The target is a DUF1508 domain-containing protein from Kordia.

Target sequence: MKWKGNKKFKEFITEDGYHLKAEYFQESKYWWIVYKNGKVLYRATSDTEYASSLQTAQAKAQQRMIRHLKSSTS

Starting nanobody (VHH), numbered sequentially along its chain: QVQLQESGGGLVQAGGSLRLSCTTSGFTDDNYVLSWFRQAPGEEREFVGEIFAKDGFTRYADSVKGRFTISRDNAKNTFYLQMNSLKTEDTAVYYCARAGRDRVNINNLEKYDPWGQGTQVTVSS

Every effect reported here rests on how a structure prediction rates the interface, so structures and outcomes alike are computed rather than measured.

## Candidate 1: D102L

What happens when D102L replaces an aspartate in the binder's CDR3 with leucine?

Prediction: The candidate outperforms the starting design in silico and becomes the reference. The aspartate only grazes target K21, whereas the leucine rests against target Y35 and makes a backbone hydrogen bond to K21. A nonpolar side chain probably suits the tyrosine ring better than a carboxylate, which is costly to strip of water. The gain comes even though binder F52 loses touch with target I33.

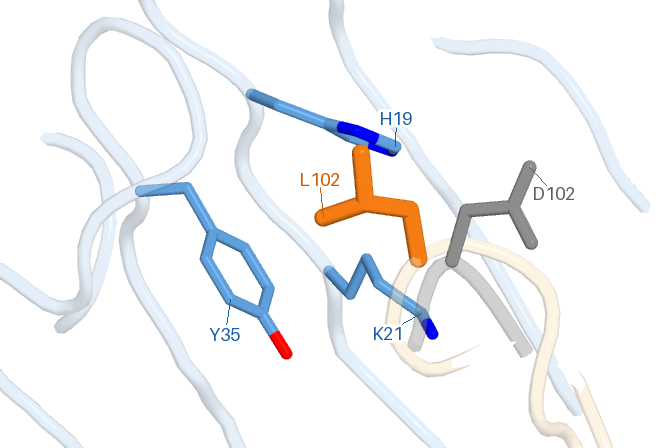
D102L, with the old side chain in gray, the new one in orange, and target H19, K21 and Y35 in blue. Each close-up shows one of several predicted models, with close polar atoms joined by dashes; the text goes by what most predictions agree on, which may be fewer bonds.

## Candidate 2: R103N

One step along CDR3, what does R103N do by trading a long, positive side chain for a short, neutral amide?

Prediction: It performs about level with the reference, and R103 stays. Either residue merely brushes target K21, which suggests that this side chain contributes little to the interface.

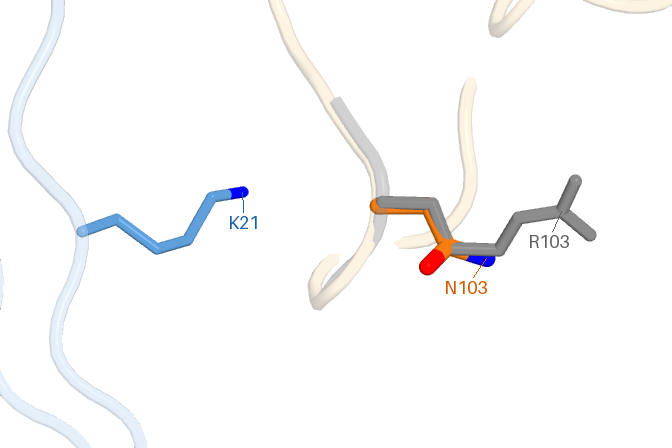
R103N beside target K21.

## Candidate 3: R101A

How does the design respond when R101A trims another CDR3 arginine to a methyl group?

Prediction: In silico, alanine outperforms arginine, so the reference now carries R101A+D102L. The arginine lies against target Y35, makes a backbone hydrogen bond to it and also bonds to the backbone of target G38. Alanine keeps only the bond to Y35 but adds a backbone bond to target K21. Elsewhere, binder N31 takes up a bond to the G38 backbone, and binder F52 regains target I33. Removing the bulky side chain may let the loop settle closer to the target's strands.

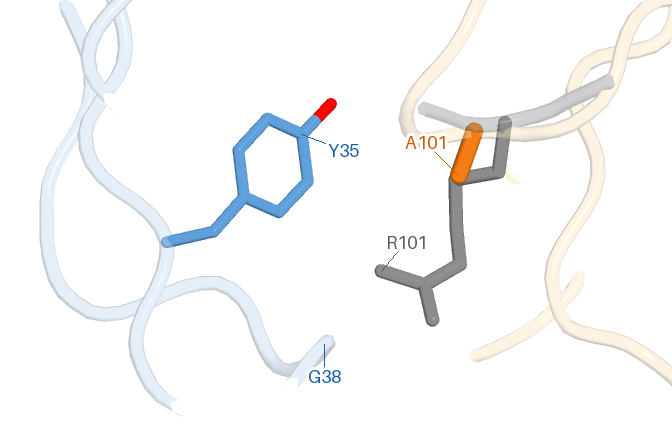
R101A with target Y35 and G38.

## Candidate 4: F57L

In CDR2, F57L keeps a hydrophobic side chain but removes its ring. What follows?

Prediction: This candidate underperforms the reference by a wide margin. The phenylalanine sits against target W31, R43 and T45, and its flat face plausibly suits the tryptophan and arginine better than a branched chain does. With leucine the complex cannot be modelled reliably, so there are no new contacts to check that reading against.

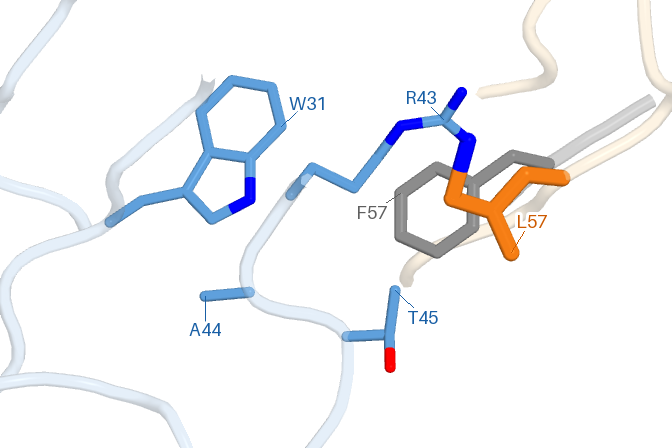
F57L among target W31, R43, A44 and T45.

## Candidate 5: N107F

What if N107F puts an aromatic ring in place of a CDR3 amide?

Prediction: The mutation underperforms heavily in silico. The asparagine nestles against target K8 and Y24 and hydrogen-bonds to the backbone of both. Phenylalanine retains only the packing against Y24, and binder A101 loses its backbone bond to target K21. The ring cannot replace the amide's hydrogen bonds, which is the likely cost.

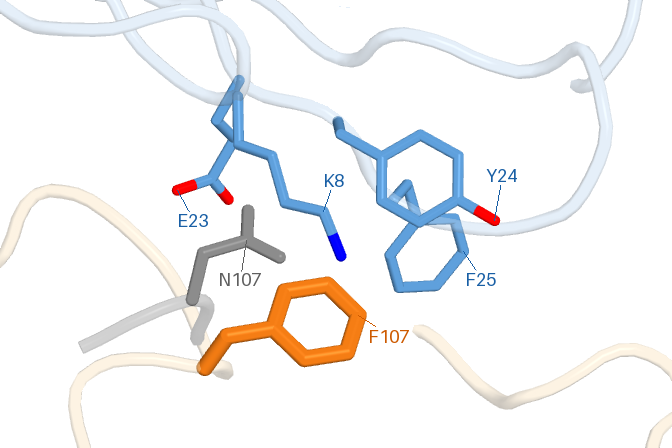
N107F near target K8, E23, Y24 and F25.

## Candidate 6: F52D

F52D exchanges a CDR2 ring for a negative charge. How does that trade come out?

Prediction: The charged variant underperforms the reference. Phenylalanine covers W31 and I33 on a target strand. Aspartate gives these up for a salt bridge with target R43, while binder N31 loses its bond to target G38. The new ion pair apparently does not repay the lost hydrophobic contact.

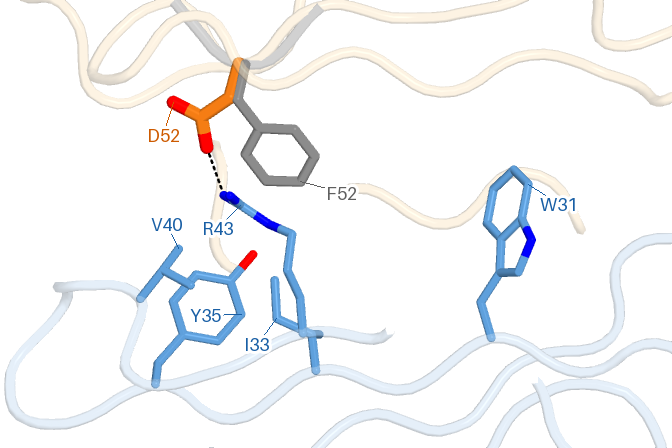
F52D with target W31, I33 and R43.

## Candidate 7: R59M

What comes of R59M, which leaves a long, flexible side chain in CDR2 but removes the charge?

Prediction: Methionine falls far short, underperforming the reference in silico. The arginine both forms a salt bridge with target E23 and leans on target F25 and W31. Methionine could in principle supply the packing but cannot pair with the glutamate. That points to the salt bridge, though only tentatively, since the mutant has no dependable placement on the target.

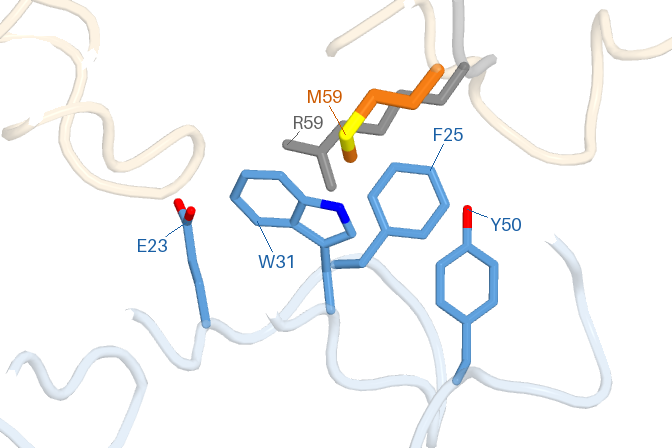
R59M beside target E23, F25, W31 and Y50.

## Candidate 8: F57E

Binder F57 lies next to both a tryptophan and an arginine of the target. How does a glutamate fare there, in F57E?

Prediction: It greatly underperforms the reference. No trustworthy arrangement of the complex emerges, so nothing shows the glutamate pairing with target R43. Taken with F57L, this suggests that the surface formed by target W31, R43 and T45 prefers a broad aromatic face.

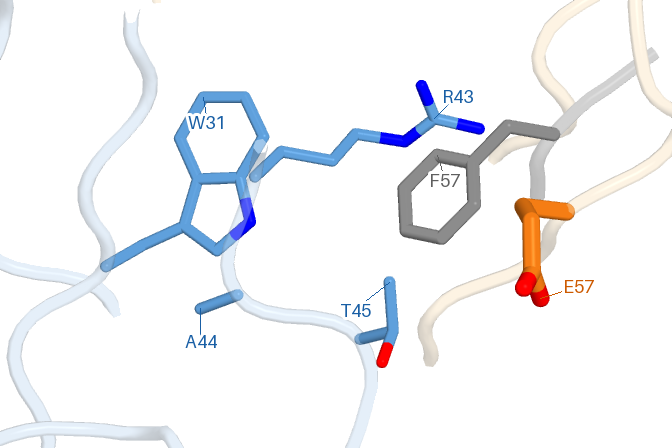
F57E among target W31, R43, A44 and T45.

## Candidate 9: F52L

What does F52L do, placing a smaller side chain that is still nonpolar in CDR2?

Prediction: In silico, the leucine variant underperforms severely. Its position on the target is too uncertain for contacts to be read. Hydrophobicity alone seems insufficient here, and spanning target W31 and I33 may take the width of a ring.

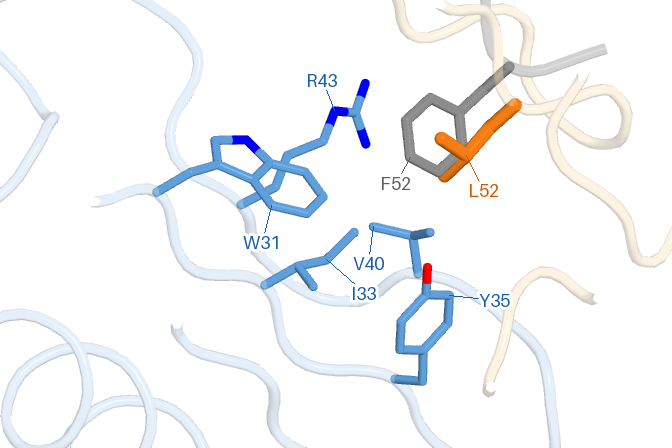
F52L with target W31, I33, Y35 and V40.

## Candidate 10: N107G

Suppose N107G removes this CDR3 side chain altogether and frees the backbone. What is the result?

Prediction: Glycine underperforms asparagine by a long way. The hydrogen bonds and packing at target K8 and Y24 vanish, and no lasting contact replaces them. Binder N31 and L102 also part from target G38, and binder A101 loses its bond to target K21. Losing an anchor may shift the rest of the loop.

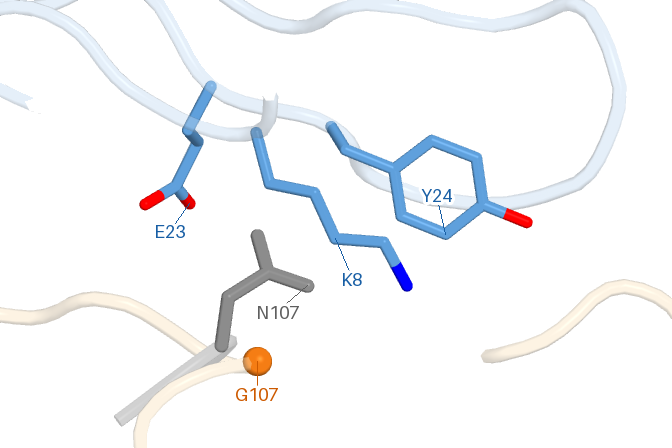
N107G near target K8, E23 and Y24.

## Candidate 11: N105M

N105M makes a nearby CDR3 residue longer and more hydrophobic. Where does that leave the design?

Prediction: It underperforms the reference sharply. Both asparagine and methionine touch target F9, so the local contact does not explain the result. Farther away, the links from binder N31 and L102 to target G38, and from binder A101 to target K21, disappear. The longer side chain may disturb how CDR3 sits.

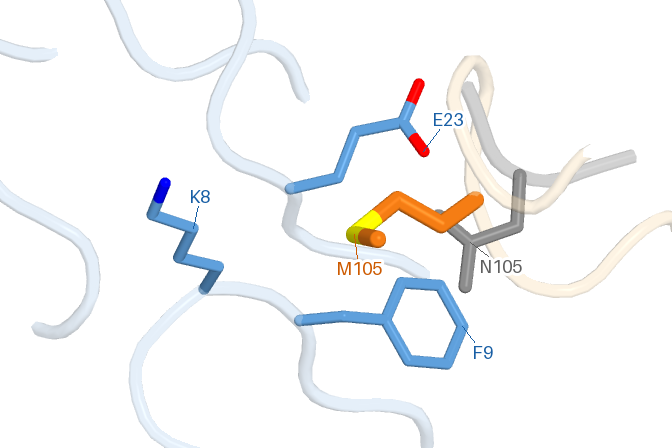
N105M beside target K8, F9 and E23.

## Candidate 12: D55Q

What is the effect of D55Q, which turns a CDR2 acid into a longer, neutral amide?

Prediction: The candidate strongly underperforms in silico. The aspartate forms a salt bridge with target R43, whereas glutamine rests on target V40. Binder F52 and F57 also pick up V40, and F57 leaves target T45. CDR2 appears to slide once the charge pair is gone, and the added packing does not compensate.

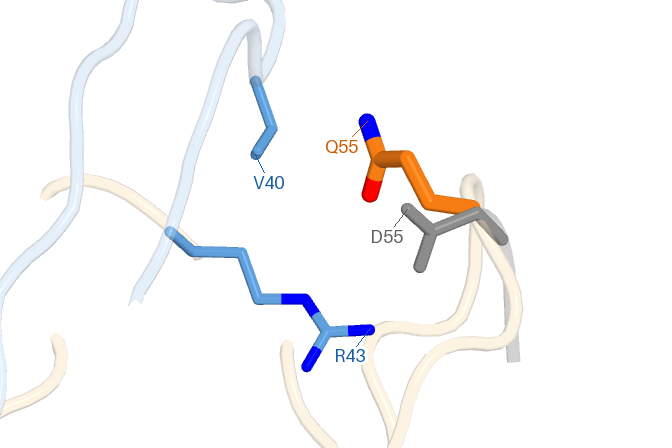
D55Q with target V40 and R43.

## Candidate 13: N107M

How does N107M fare, with a flexible, nonpolar side chain at this CDR3 position?

Prediction: By a large margin, it underperforms the reference. Methionine finds no stable partner in place of target K8 and Y24, and the same contacts at target G38 and K21 are lost as with glycine. The two residues differ greatly in size, so the missing amide is the more likely common cause.

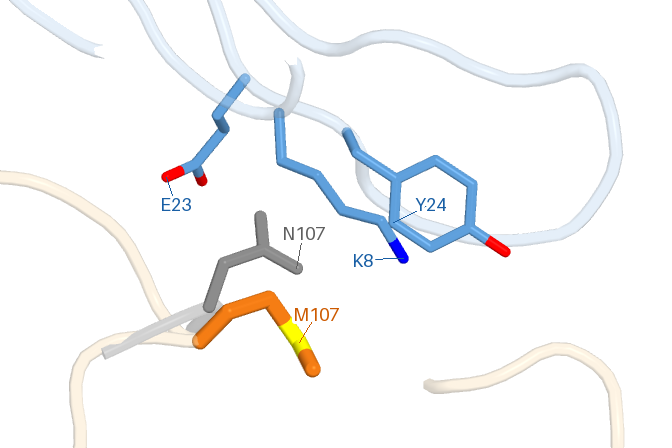
N107M near target K8, E23 and Y24.

## Candidate 14: N107D

N107D preserves the side chain's shape and adds a negative charge. What does that change?

Prediction: Aspartate also underperforms greatly in silico. It gains a salt bridge with target K8 but loses the hydrogen bonds to the backbone of K8 and Y24. The bonds from binder N31 to target G38 and from binder A101 to target K21 go as well. Asparagine's side chain can both donate and accept hydrogen bonds, while a carboxylate only accepts, so the donor may be what every replacement lacks.

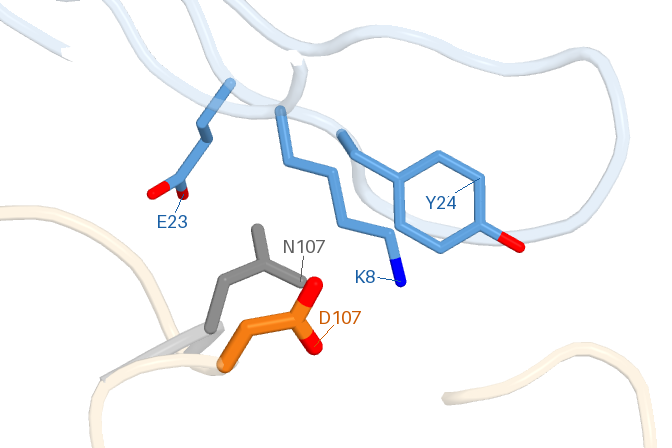
N107D near target K8, E23 and Y24.

## Candidate 15: I106V

What happens when I106V shortens a branched CDR3 side chain by one carbon?

Prediction: The small change has a large effect, and the candidate underperforms the reference. Valine still meets target F25, but binder N31 and L102 lose target G38, and binder A101 loses target K21. The contacts do not readily account for so large a drop. Isoleucine's exact fit against F25 may help position the loop.

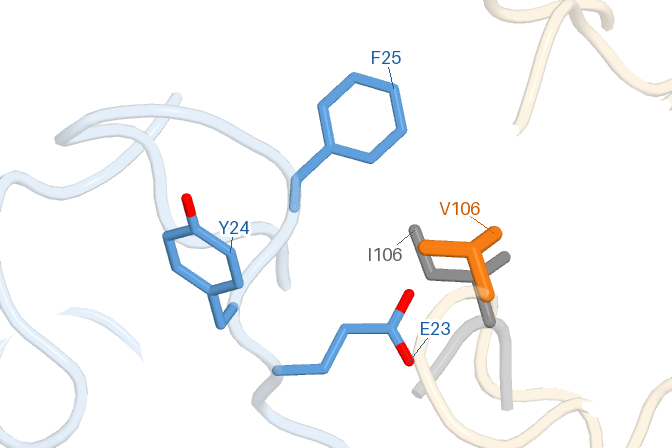
I106V beside target E23, Y24 and F25.

## Candidate 16: L102D

With alanine now at binder position 101, what does L102D do by restoring the neighboring aspartate?

Prediction: The reversion underperforms heavily in silico. In the reference, leucine touches target H19, Y35 and G38 and makes a backbone hydrogen bond to target K21. Aspartate retains only Y35, and binder A101 also loses its bond to K21. This supports the inference that a nonpolar residue here helps seat the CDR3 backbone against the target.

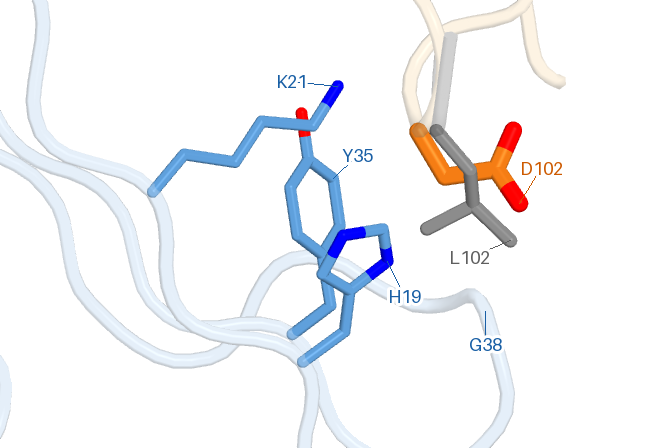
L102D with target H19, K21, Y35 and G38.

## Candidate 17: I106L

I106L keeps the size of this CDR3 side chain and moves its branch point. How does the isomer compare?

Prediction: Leucine underperforms the reference, though less severely than valine. It stays against target F25 and adds a backbone hydrogen bond to target E23, while binder N31 loses target G38. These contacts leave the decline unexplained, but the two variants together suggest that both volume and branching matter.

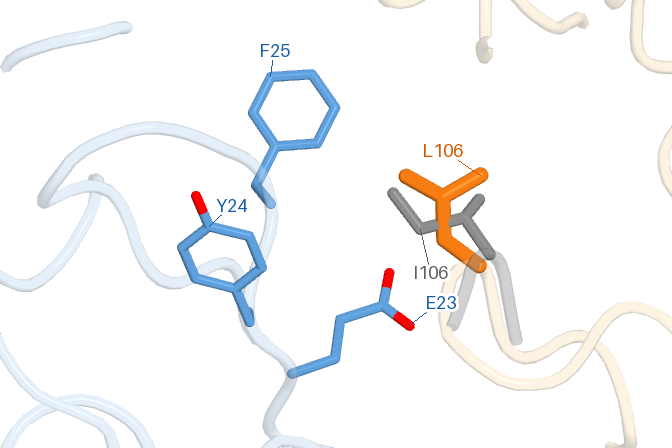
I106L beside target E23, Y24 and F25.

## Candidate 18: D55Y

What if D55Y swaps the small CDR2 acid for a large, polar ring?

Prediction: In silico, tyrosine underperforms aspartate by a wide margin. It lies against target V40 and hydrogen-bonds to that residue's backbone, but the salt bridge with target R43 is gone and binder F57 leaves target T45. D55Q shares both losses, which argues that the charge pair is worth more than contact with V40 from this position.

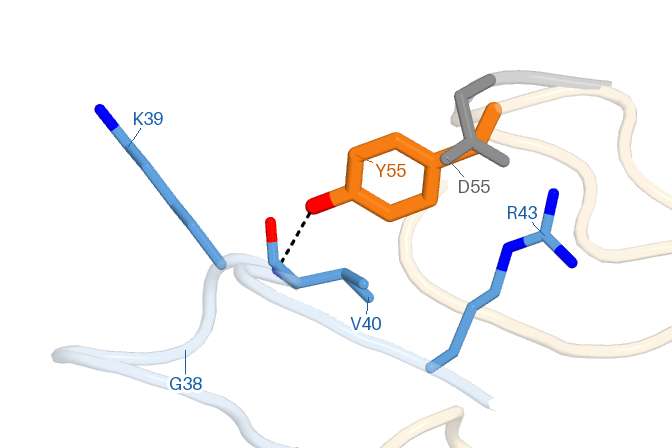
D55Y with target G38, K39, V40 and R43.

## Candidate 19: F52W

How does the design respond when F52W enlarges a CDR2 ring into an indole?

Prediction: Tryptophan outperforms phenylalanine in silico and joins the reference. It keeps target W31 and I33 and extends to target Y35 and V40. Wider coverage of this hydrophobic patch is the probable reason, consistent with the poorer results for leucine and aspartate. The bonds from binder N31 to target G38 and from binder A101 to target K21 are lost here too, so their loss alone is unlikely to explain the earlier setbacks.

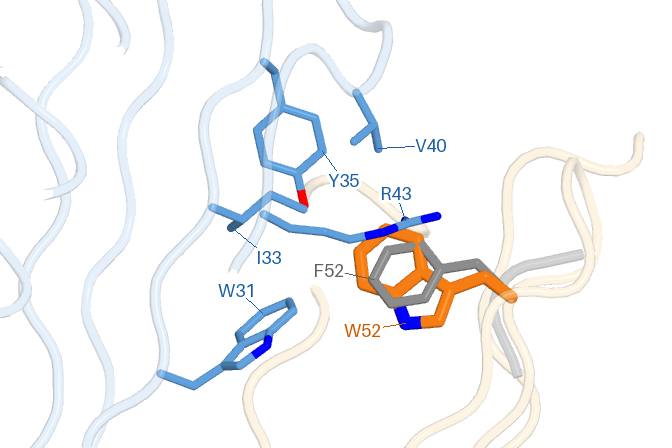
F52W with target W31, I33, Y35 and V40.

## What the target asks of a binder

The best design overall carries F52W+R101A+D102L and far outperforms the starting nanobody in silico, with a confidently predicted interface.

Final sequence: QVQLQESGGGLVQAGGSLRLSCTTSGFTDDNYVLSWFRQAPGEEREFVGEIWAKDGFTRYADSVKGRFTISRDNAKNTFYLQMNSLKTEDTAVYYCARAGALRVNINNLEKYDPWGQGTQVTVSS

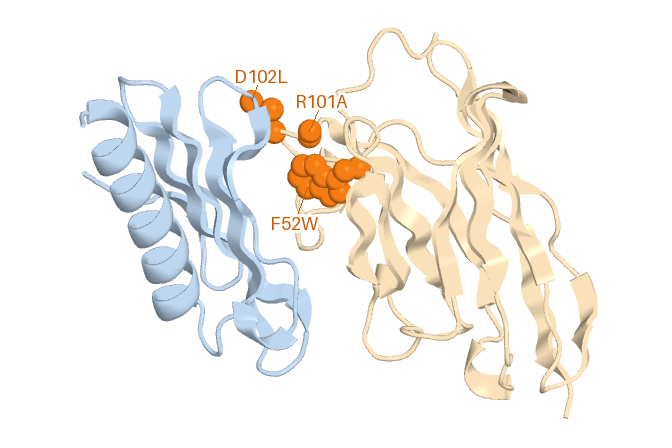
The whole final complex, with the target in pale blue, the binder in pale orange and the side chains that differ from the start as orange spheres.

In CDR2, the predictions favor aromatic rings accompanied by charge pairs. Binder W52 covers target W31, I33, Y35 and V40, and binder F57 meets target W31, R43 and T45. Binder D55 pairs with target R43, and binder R59 with target E23.

In CDR3, they favor a small residue at 101 and a nonpolar one at 102, with backbone hydrogen bonds from binder A101 to target Y35 and from binder L102 and V104 to target K21. They also favor keeping asparagine at 105 against target F9, isoleucine at 106 against target F25, and asparagine at 107 for the backbone of target K8 and Y24. Position 103 accepts either arginine or asparagine.

The framework adds contacts that no candidate tests: binder F47 with target F25, binder D62 with target Q26 and K29, and binder K65 with target D47.

For predicted binding, the changes to avoid are removing the rings at binder positions 52 and 57, neutralizing 55 or 59, returning an acid to 102, and reshaping 105 to 107, even conservatively. In these models, a new salt bridge or hydrogen bond does not make up for displacing a side chain that already fits.